# Side-chain changes in a minibinder against UPF0250 protein RSc0326

The target was the bacterial UPF0250 protein RSc0326.

Target sequence: MTDANDTPATPPRESLIEYPSDFPIKVMGKMQDDFAETIVQLVQQFDPEFHTGRMEMRPSSGGNYLGLTVIVRATSREQLDALYRALTAHPMVKVVL

Starting binder sequence: QYEYFKFPASSFGGSSEELSLQILSLRLERLVRYNKGVKVEYKKDGRIIYTYEKTGDKITNILEKDKNGRWVVTIIFEPLNQ

Predicted complex (target, then binder):
């Protein structure tokens, strides 16, 4: 065992995320016309300044899924957790990372 | 039919690829935390397979280096077998 030169005090895993920060979230669901707009409106409930210029979209390899990268202003762990829960619970959303 | 997304590890945040990988690990823990009834299977080859018990959907996460040495995450969607 030889890796003792890493950071002497490992921060709690949740402290890896700085607040405030621009935090990208991957939101993946079935391709449908209103998917992106629905997710934008949901994200805006937690980040009112969010707009589509902070979002990228890409289809899956076969085109049946849409992957959104939404860059949110994460202001606290509580706010980010609440956003993750809302996204995860949404019926259009298959995977949130 | 399987479909997938590929993302560079750096697209998950962090000021370095190393931090990005740590943040990705945290996000995978959140996936399990926020989705009740997800089974996780760790394969020897590094694949992580998530099975959503409510729907039967299966998601496979693969973390590999590309030819340029950069870490890439592949997320594979396997449709439900009822």

No binding experiments underlie what follows; structures and outcomes alike are predictions.

(1) Ile59Met/Ile75Phe was predicted to leave binding about level with that of the starting binder, the initial reference. Met59 lay against target Val95 and Phe75 against target Leu97, as the isoleucines had. The new hydrophobic side chains apparently did the same jobs as the old, and neither was kept.

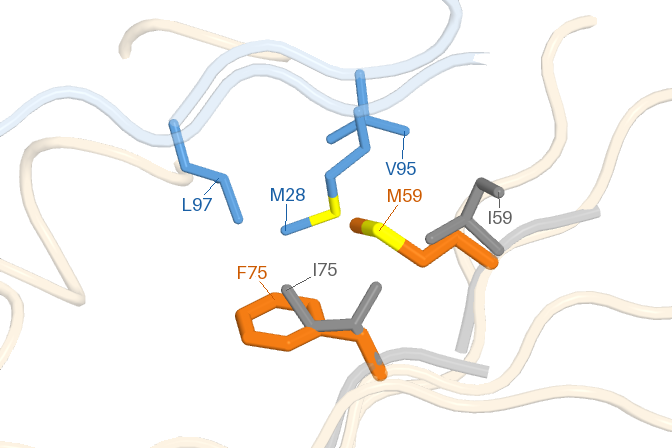
Ile59Met/Ile75Phe near target Met28, Val95 and Leu97, with old side chains gray, new ones orange and target residues blue. Here and below, any dashes link polar atoms that lie close in one sampled model; the text counts only contacts that most of the models share.

(2) The Leu26Tyr/Tyr52Asp mutant was predicted to impair binding. In the binder's helix, Leu26 had rested against target Arg13, Glu14 and Ile17; tyrosine met Pro12 and Ile17 instead, and binder Ser25 and Glu29 lost their polar bonds to Arg13. In the third strand, Asp52 gave up a marginal contact with target Lys94 and Val95. Either change could have been responsible.

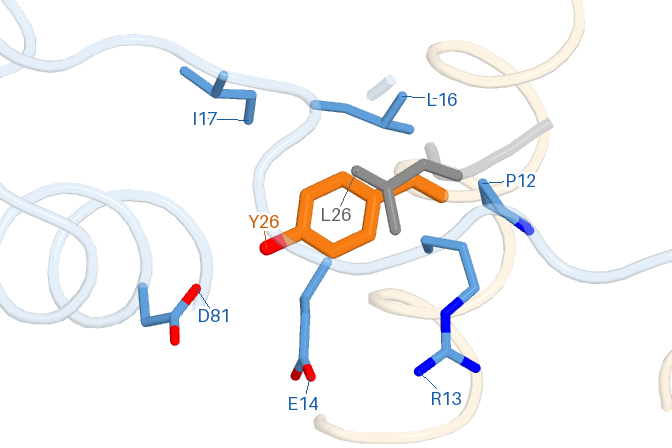
Leu26Tyr with target Pro12, Arg13, Glu14 and Ile17.

(3) For Glu29Ile/Arg33Lys, predicted binding was essentially unchanged. Helix position 29 traded a salt bridge with target Arg13 for contact with Pro12. Position 33 moved its salt bridge from target Glu14 to Asp81, close to the like charge of Arg85. Gains and losses may have cancelled, and the reference stood.

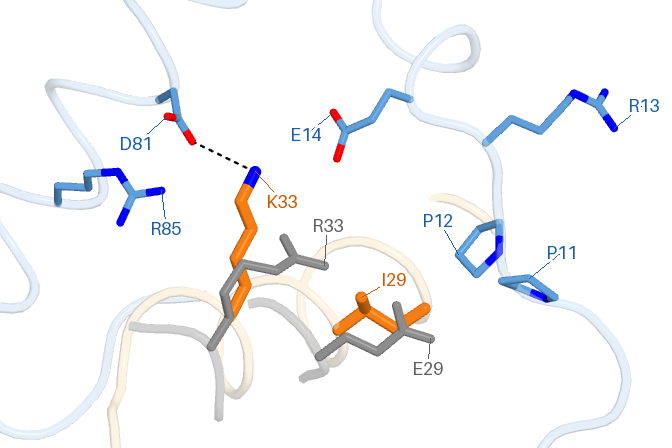
Glu29Ile/Arg33Lys with target Pro12, Arg13, Glu14, Asp81 and Arg85.

(4) Ile23Pro/Arg30Ala was predicted to diminish binding. Binder Arg30 had formed salt bridges with target Glu14 and Asp81, whereas alanine only touched Tyr84. Ile23 had merely grazed target Leu16, but proline lacks a backbone amide hydrogen and may have disturbed the helix, whose polar bonds to target Arg13 also vanished. The two effects could not be separated.

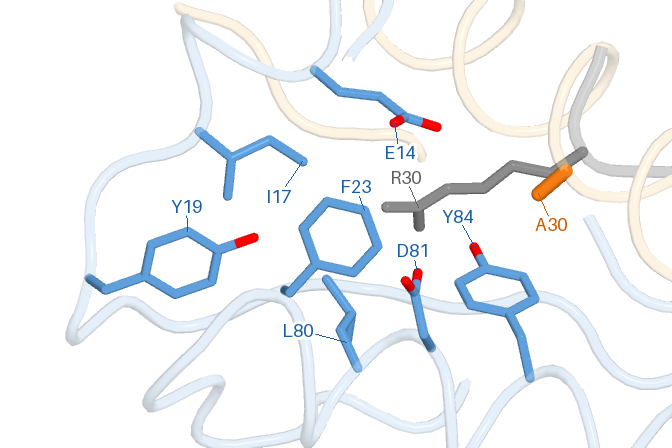
Arg30Ala beside target Glu14, Asp81 and Tyr84.

(5) Leu26Trp/Arg27Phe made little difference to predicted binding and was not kept. Phe27 could not supply the arginine's hydrogen bonds to the backbone of target Pro24 and Leu97, but added contacts with Ile25 and Tyr84, while Trp26 lay against target Ile17 and Leu80. The new nonpolar packing may have offset the lost polar bonds, which again included those to target Arg13.

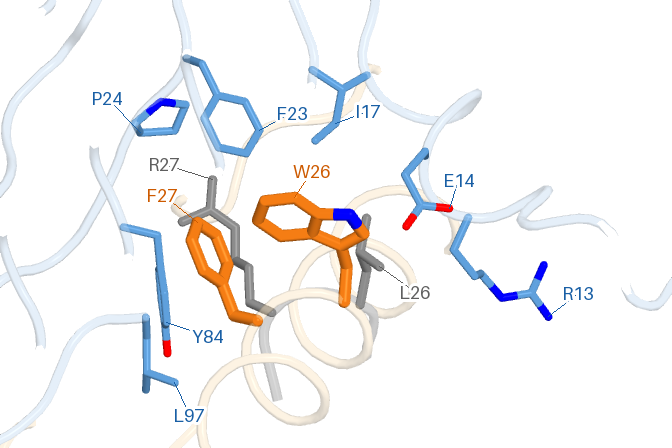
Leu26Trp/Arg27Phe among target Ile17, Phe23, Pro24, Tyr84 and Leu97.

(6) Together, Tyr4Asn/Ile75Trp were predicted to impair binding. In the first strand, Asn4 preserved the backbone hydrogen bonds with target Ser61 but lost the ring's packing against it. In the fifth, Trp75 reached target Val95 as well as Leu97. Binder Phe5 and Phe7 lost touch with target Pro59 and Arg58, respectively, suggesting a less snugly seated first strand.

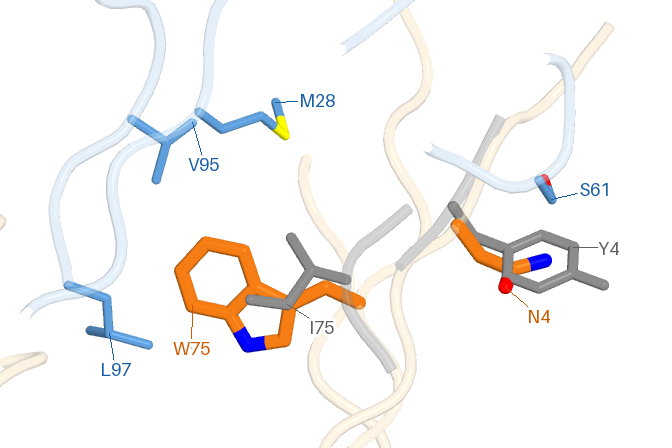
Tyr4Asn/Ile75Trp with target Met28, Ser61, Val95 and Leu97.

(7) With Tyr2Arg/Glu3His, predicted binding stayed near that of the reference, which was retained. Either residue at position 2 only brushed target Ser61. Glu3 had hydrogen-bonded to the target loop running from Ser60 to Asn64, whereas histidine simply leaned on Asn64 and Tyr65. Those hydrogen bonds thus seemed dispensable, at least in this pairing.

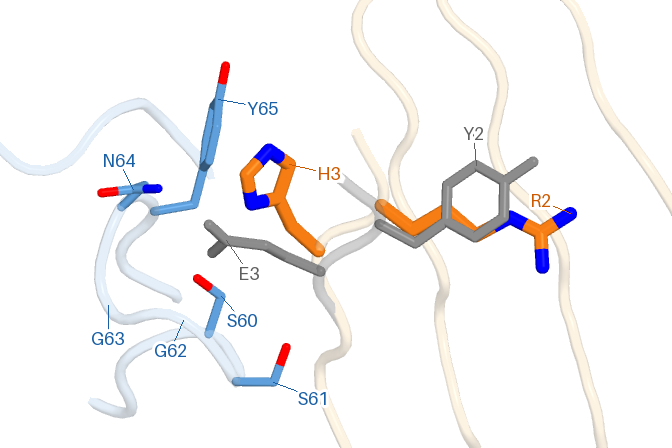
Tyr2Arg/Glu3His beside target Ser60 through Tyr65.

(8) The Glu3Lys/Tyr34Phe mutant was predicted to diminish binding. Lys3 touched target Asn64 and Tyr65 without bonding to the loop, and Phe34, in the helix, lost the tyrosine's hydrogen bond to target Asp81 and its contact with Thr88. Histidine had shed the same loop bonds without evident cost, so their loss alone was an unlikely explanation.

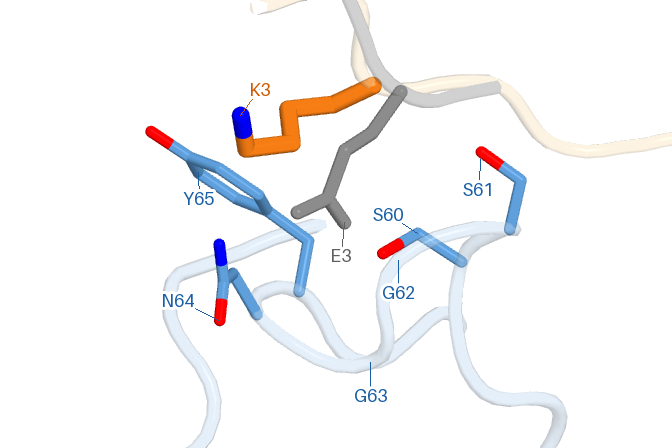
Glu3Lys beside target Ser60 through Tyr65.

(9) Alone, Glu3Gln had no appreciable effect on predicted binding. The amide retained most of the hydrogen bonds to the target loop and the packing against Gly62, Asn64 and Tyr65. Binder position 3 therefore appeared not to need a negative charge, although the reference kept its glutamate.

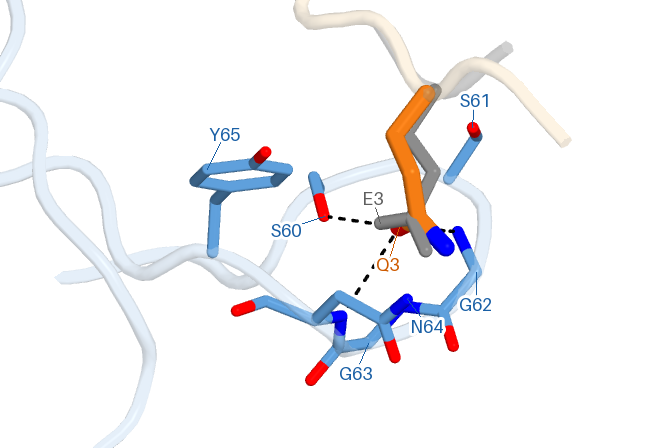
Glu3Gln with target Ser60, Gly62, Gly63, Asn64 and Tyr65.

(10) Glu3Leu/Phe5Leu was predicted to impair binding. The Phe5 ring had spanned target Met28, Arg58 to Ser60 and Tyr65 to Gly67; leucine reached only Met28 and Arg58. Leu3 made no hydrogen bonds to the loop, and binder Tyr4, between the two changes, lost its backbone pairing with target Ser61. The pair probably loosened the first strand.

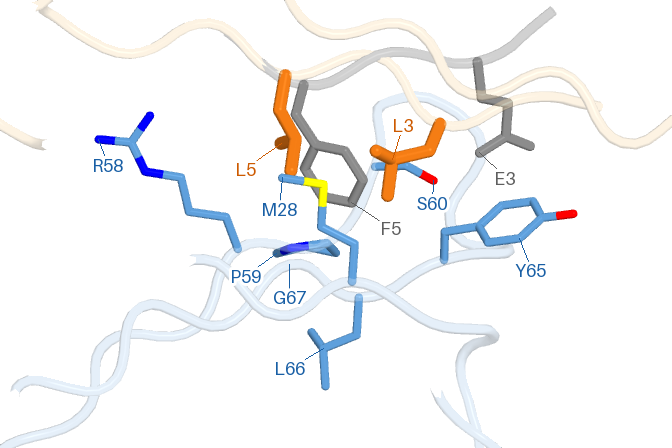
Glu3Leu/Phe5Leu against target Met28, Arg58, Ser60 and Tyr65.

(11) Tyr34Gln/Ile75Trp was predicted to diminish binding. Tyr34 had hydrogen-bonded to target Asp81 and covered Tyr84, Arg85 and Thr88, but glutamine hardly reached that helix. Losing the ring was a plausible cause. However, Trp75, again against target Val95 and Leu97, also featured in mutant 6 and may have carried its own cost.

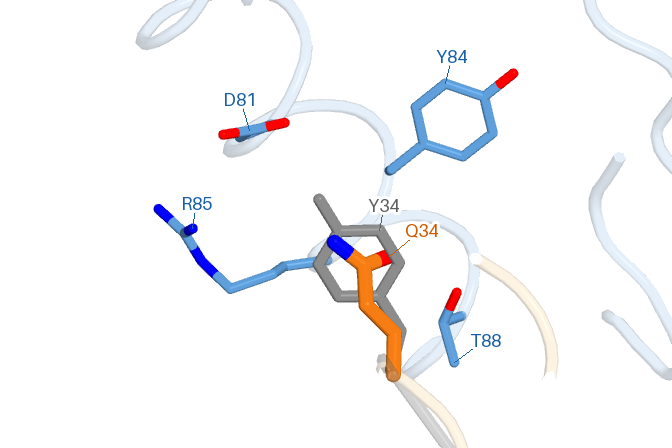
Tyr34Gln facing target Asp81, Tyr84, Arg85 and Thr88.

(12) The single change Phe7Tyr was predicted to improve binding, and this mutant became the reference. Both rings lay against target Lys26, Met28 and Arg58, so the contacts did not explain the gain. A hydroxyl may suit a first-strand site flanked by charged target residues, although no new hydrogen bond appeared.

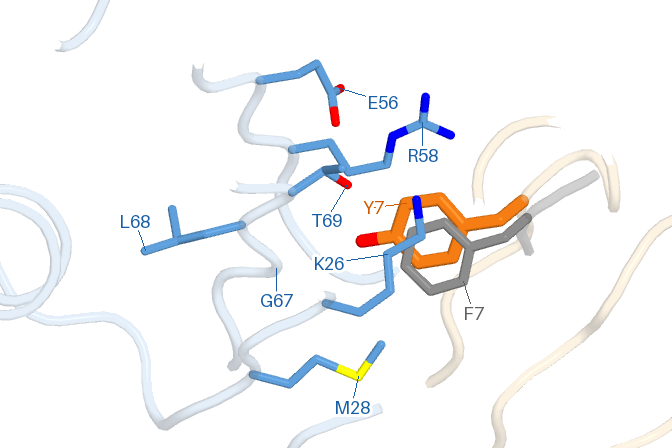
Phe7Tyr among target Lys26, Met28, Glu56 and Arg58.

(13) Glu3Asp left predicted binding much as it was and was not carried forward. The shorter carboxylate gained hydrogen bonds to target Ser61 while giving up the one to Gly63. The loop seemed to accept several arrangements of polar partners.

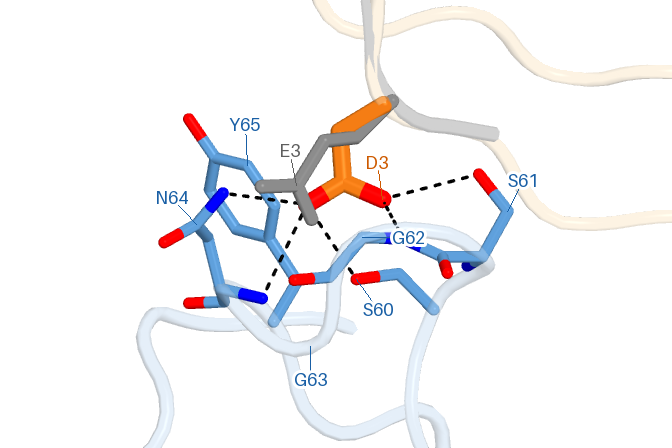
Glu3Asp beside target Ser60 through Tyr65.

(14) The Arg27Lys/Tyr34Phe mutant was predicted to boost binding and replaced the reference. Lys27 preserved the packing against target Phe23 and Leu97 and the hydrogen bonds to the Pro24 and Leu97 backbone, while Phe34 stayed against target Asp81, Tyr84 and Arg85. Hydrogen bonds to Tyr84 and Asp81 were lost, and binder Gln22 newly touched target Leu16, leaving no clear reason for the gain. Still, the hydroxyl at position 34 appeared unnecessary, which cast suspicion on Lys3 in mutant 8.

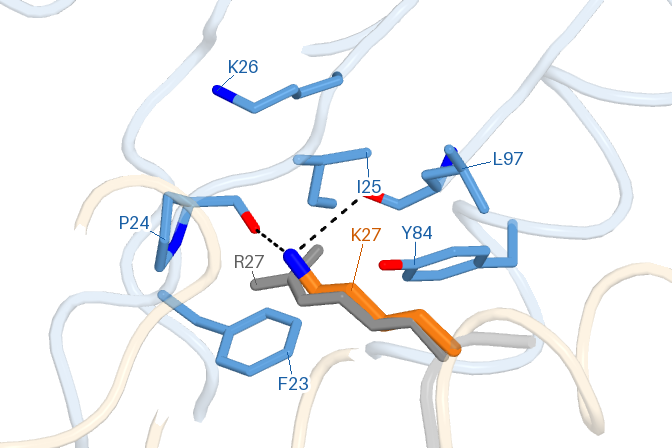
Arg27Lys with target Phe23, Pro24, Tyr84 and Leu97.

(15) Ser25Leu/Phe77Ile was predicted to improve binding, and both changes joined the reference. In the helix, Leu25 replaced a hydrogen bond to target Arg13 with packing, which arginine's long aliphatic stem allows. In the fifth strand, Ile77 kept contact with target Tyr65 but not Met28 or Val95. Binder Lys27 gained a hydrogen bond to target Tyr84, and binder Arg30 met target Leu80 and Tyr84, so the helix may have settled more closely. Neither change could be credited alone.

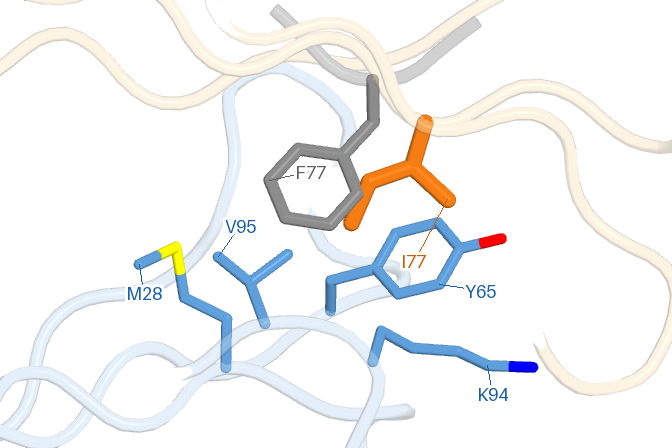
Phe77Ile near target Met28, Tyr65, Lys94 and Val95.

(16) After Tyr7Gln, predicted binding was about the same, and tyrosine stayed in the reference. Glutamine lost contact with target Arg58 but remained against Lys26 and Met28 and hydrogen-bonded to Lys26. That bond may have compensated for the missing ring.

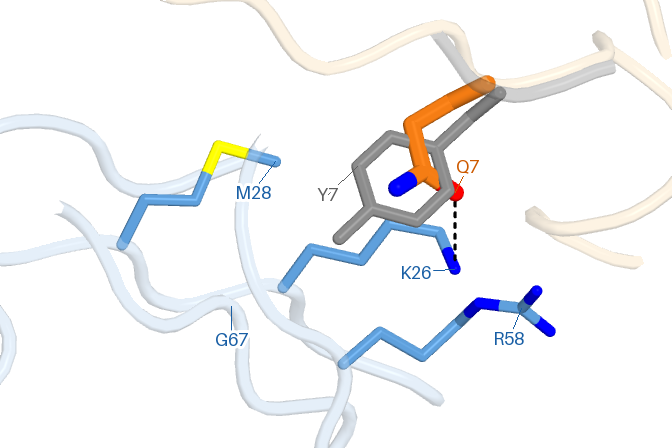
Tyr7Gln among target Lys26, Met28 and Arg58.

(17) In combination, Phe5Gly/Leu31Trp were predicted to impair binding. Having no side chain, Gly5 abandoned the whole target patch around Met28 and Tyr65, whereas Trp31 in the helix touched target Leu97 just as leucine had. The missing ring was the likelier cause, consistent with mutant 10, though neither mutant isolated it.

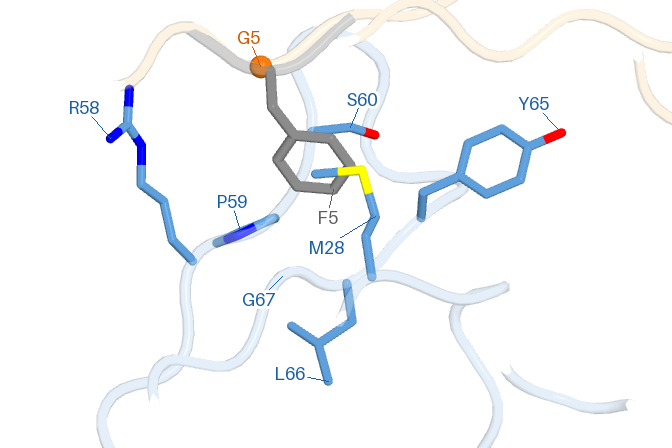
Phe5Gly with target Met28, Pro59, Ser60, Tyr65 and Gly67.

(18) Leu26Ser/Ile77Phe was predicted to diminish binding. Small, polar Ser26 kept contact with target Arg13 but lost Glu14 and Ile17. Phe77 recovered its contacts with target Met28 and Val95, yet also undid half of mutant 15. The cost could have come from thinner packing at position 26, from that reversal, or from both.

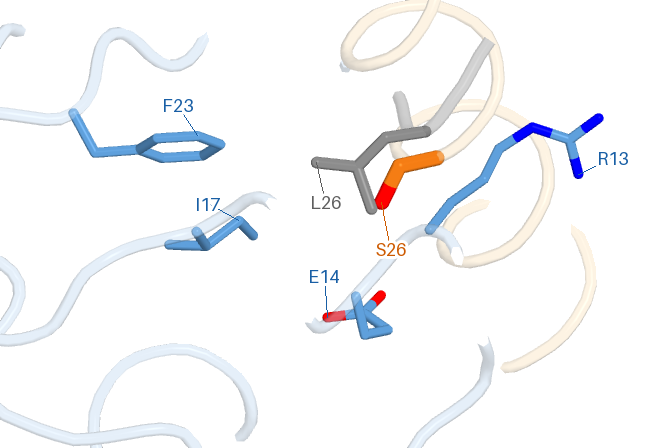
Leu26Ser beside target Arg13, Glu14 and Ile17.

The best design overall was mutant 15, which carried Phe7Tyr/Ser25Leu/Arg27Lys/Tyr34Phe/Phe77Ile and was predicted to bind far better than the starting binder.

Final binder sequence: QYEYFKYPASSFGGSSEELSLQILLLKLERLVRFNKGVKVEYKKDGRIIYTYEKTGDKITNILEKDKNGRWVVTIIIEPLNQ

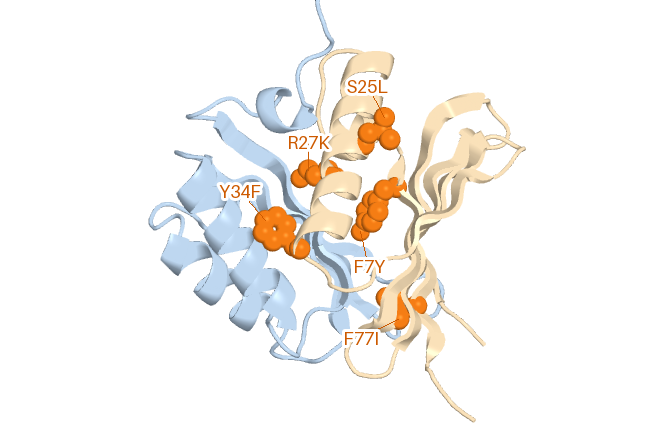
The final complex, with the target pale blue, the binder pale orange and side chains that differ from the start as orange spheres.

In the binder's first strand, the predictions favored Phe5 across the target patch around Met28 and Tyr65, with Tyr4 paired to target Ser61. Position 7 did best with a side chain offering both packing and a polar tip, either tyrosine or glutamine. Position 3 accepted glutamate, glutamine, aspartate and, in one pairing, histidine.

Along the binder's helix, they favored leucines at 25 and 26 against target Arg13 and its neighbors, Lys27 bonding to the target backbone, Arg30 between target Glu14 and Asp81, and an aromatic ring at 34 against target Tyr84. In the fifth strand, isoleucine sufficed at 75 and 77, where larger rings brought no evident advantage.

The predictions argued against shrinking binder positions 4, 5, 26 or 30, removing the ring at 34, or placing proline in the helix. Lysine or leucine at 3, tyrosine at 26, aspartate at 52 and tryptophan at 31 or 75 also appeared only in mutants with poorer predicted binding. Most of these preferences rested on paired changes, so they applied more firmly to the combinations than to any single residue.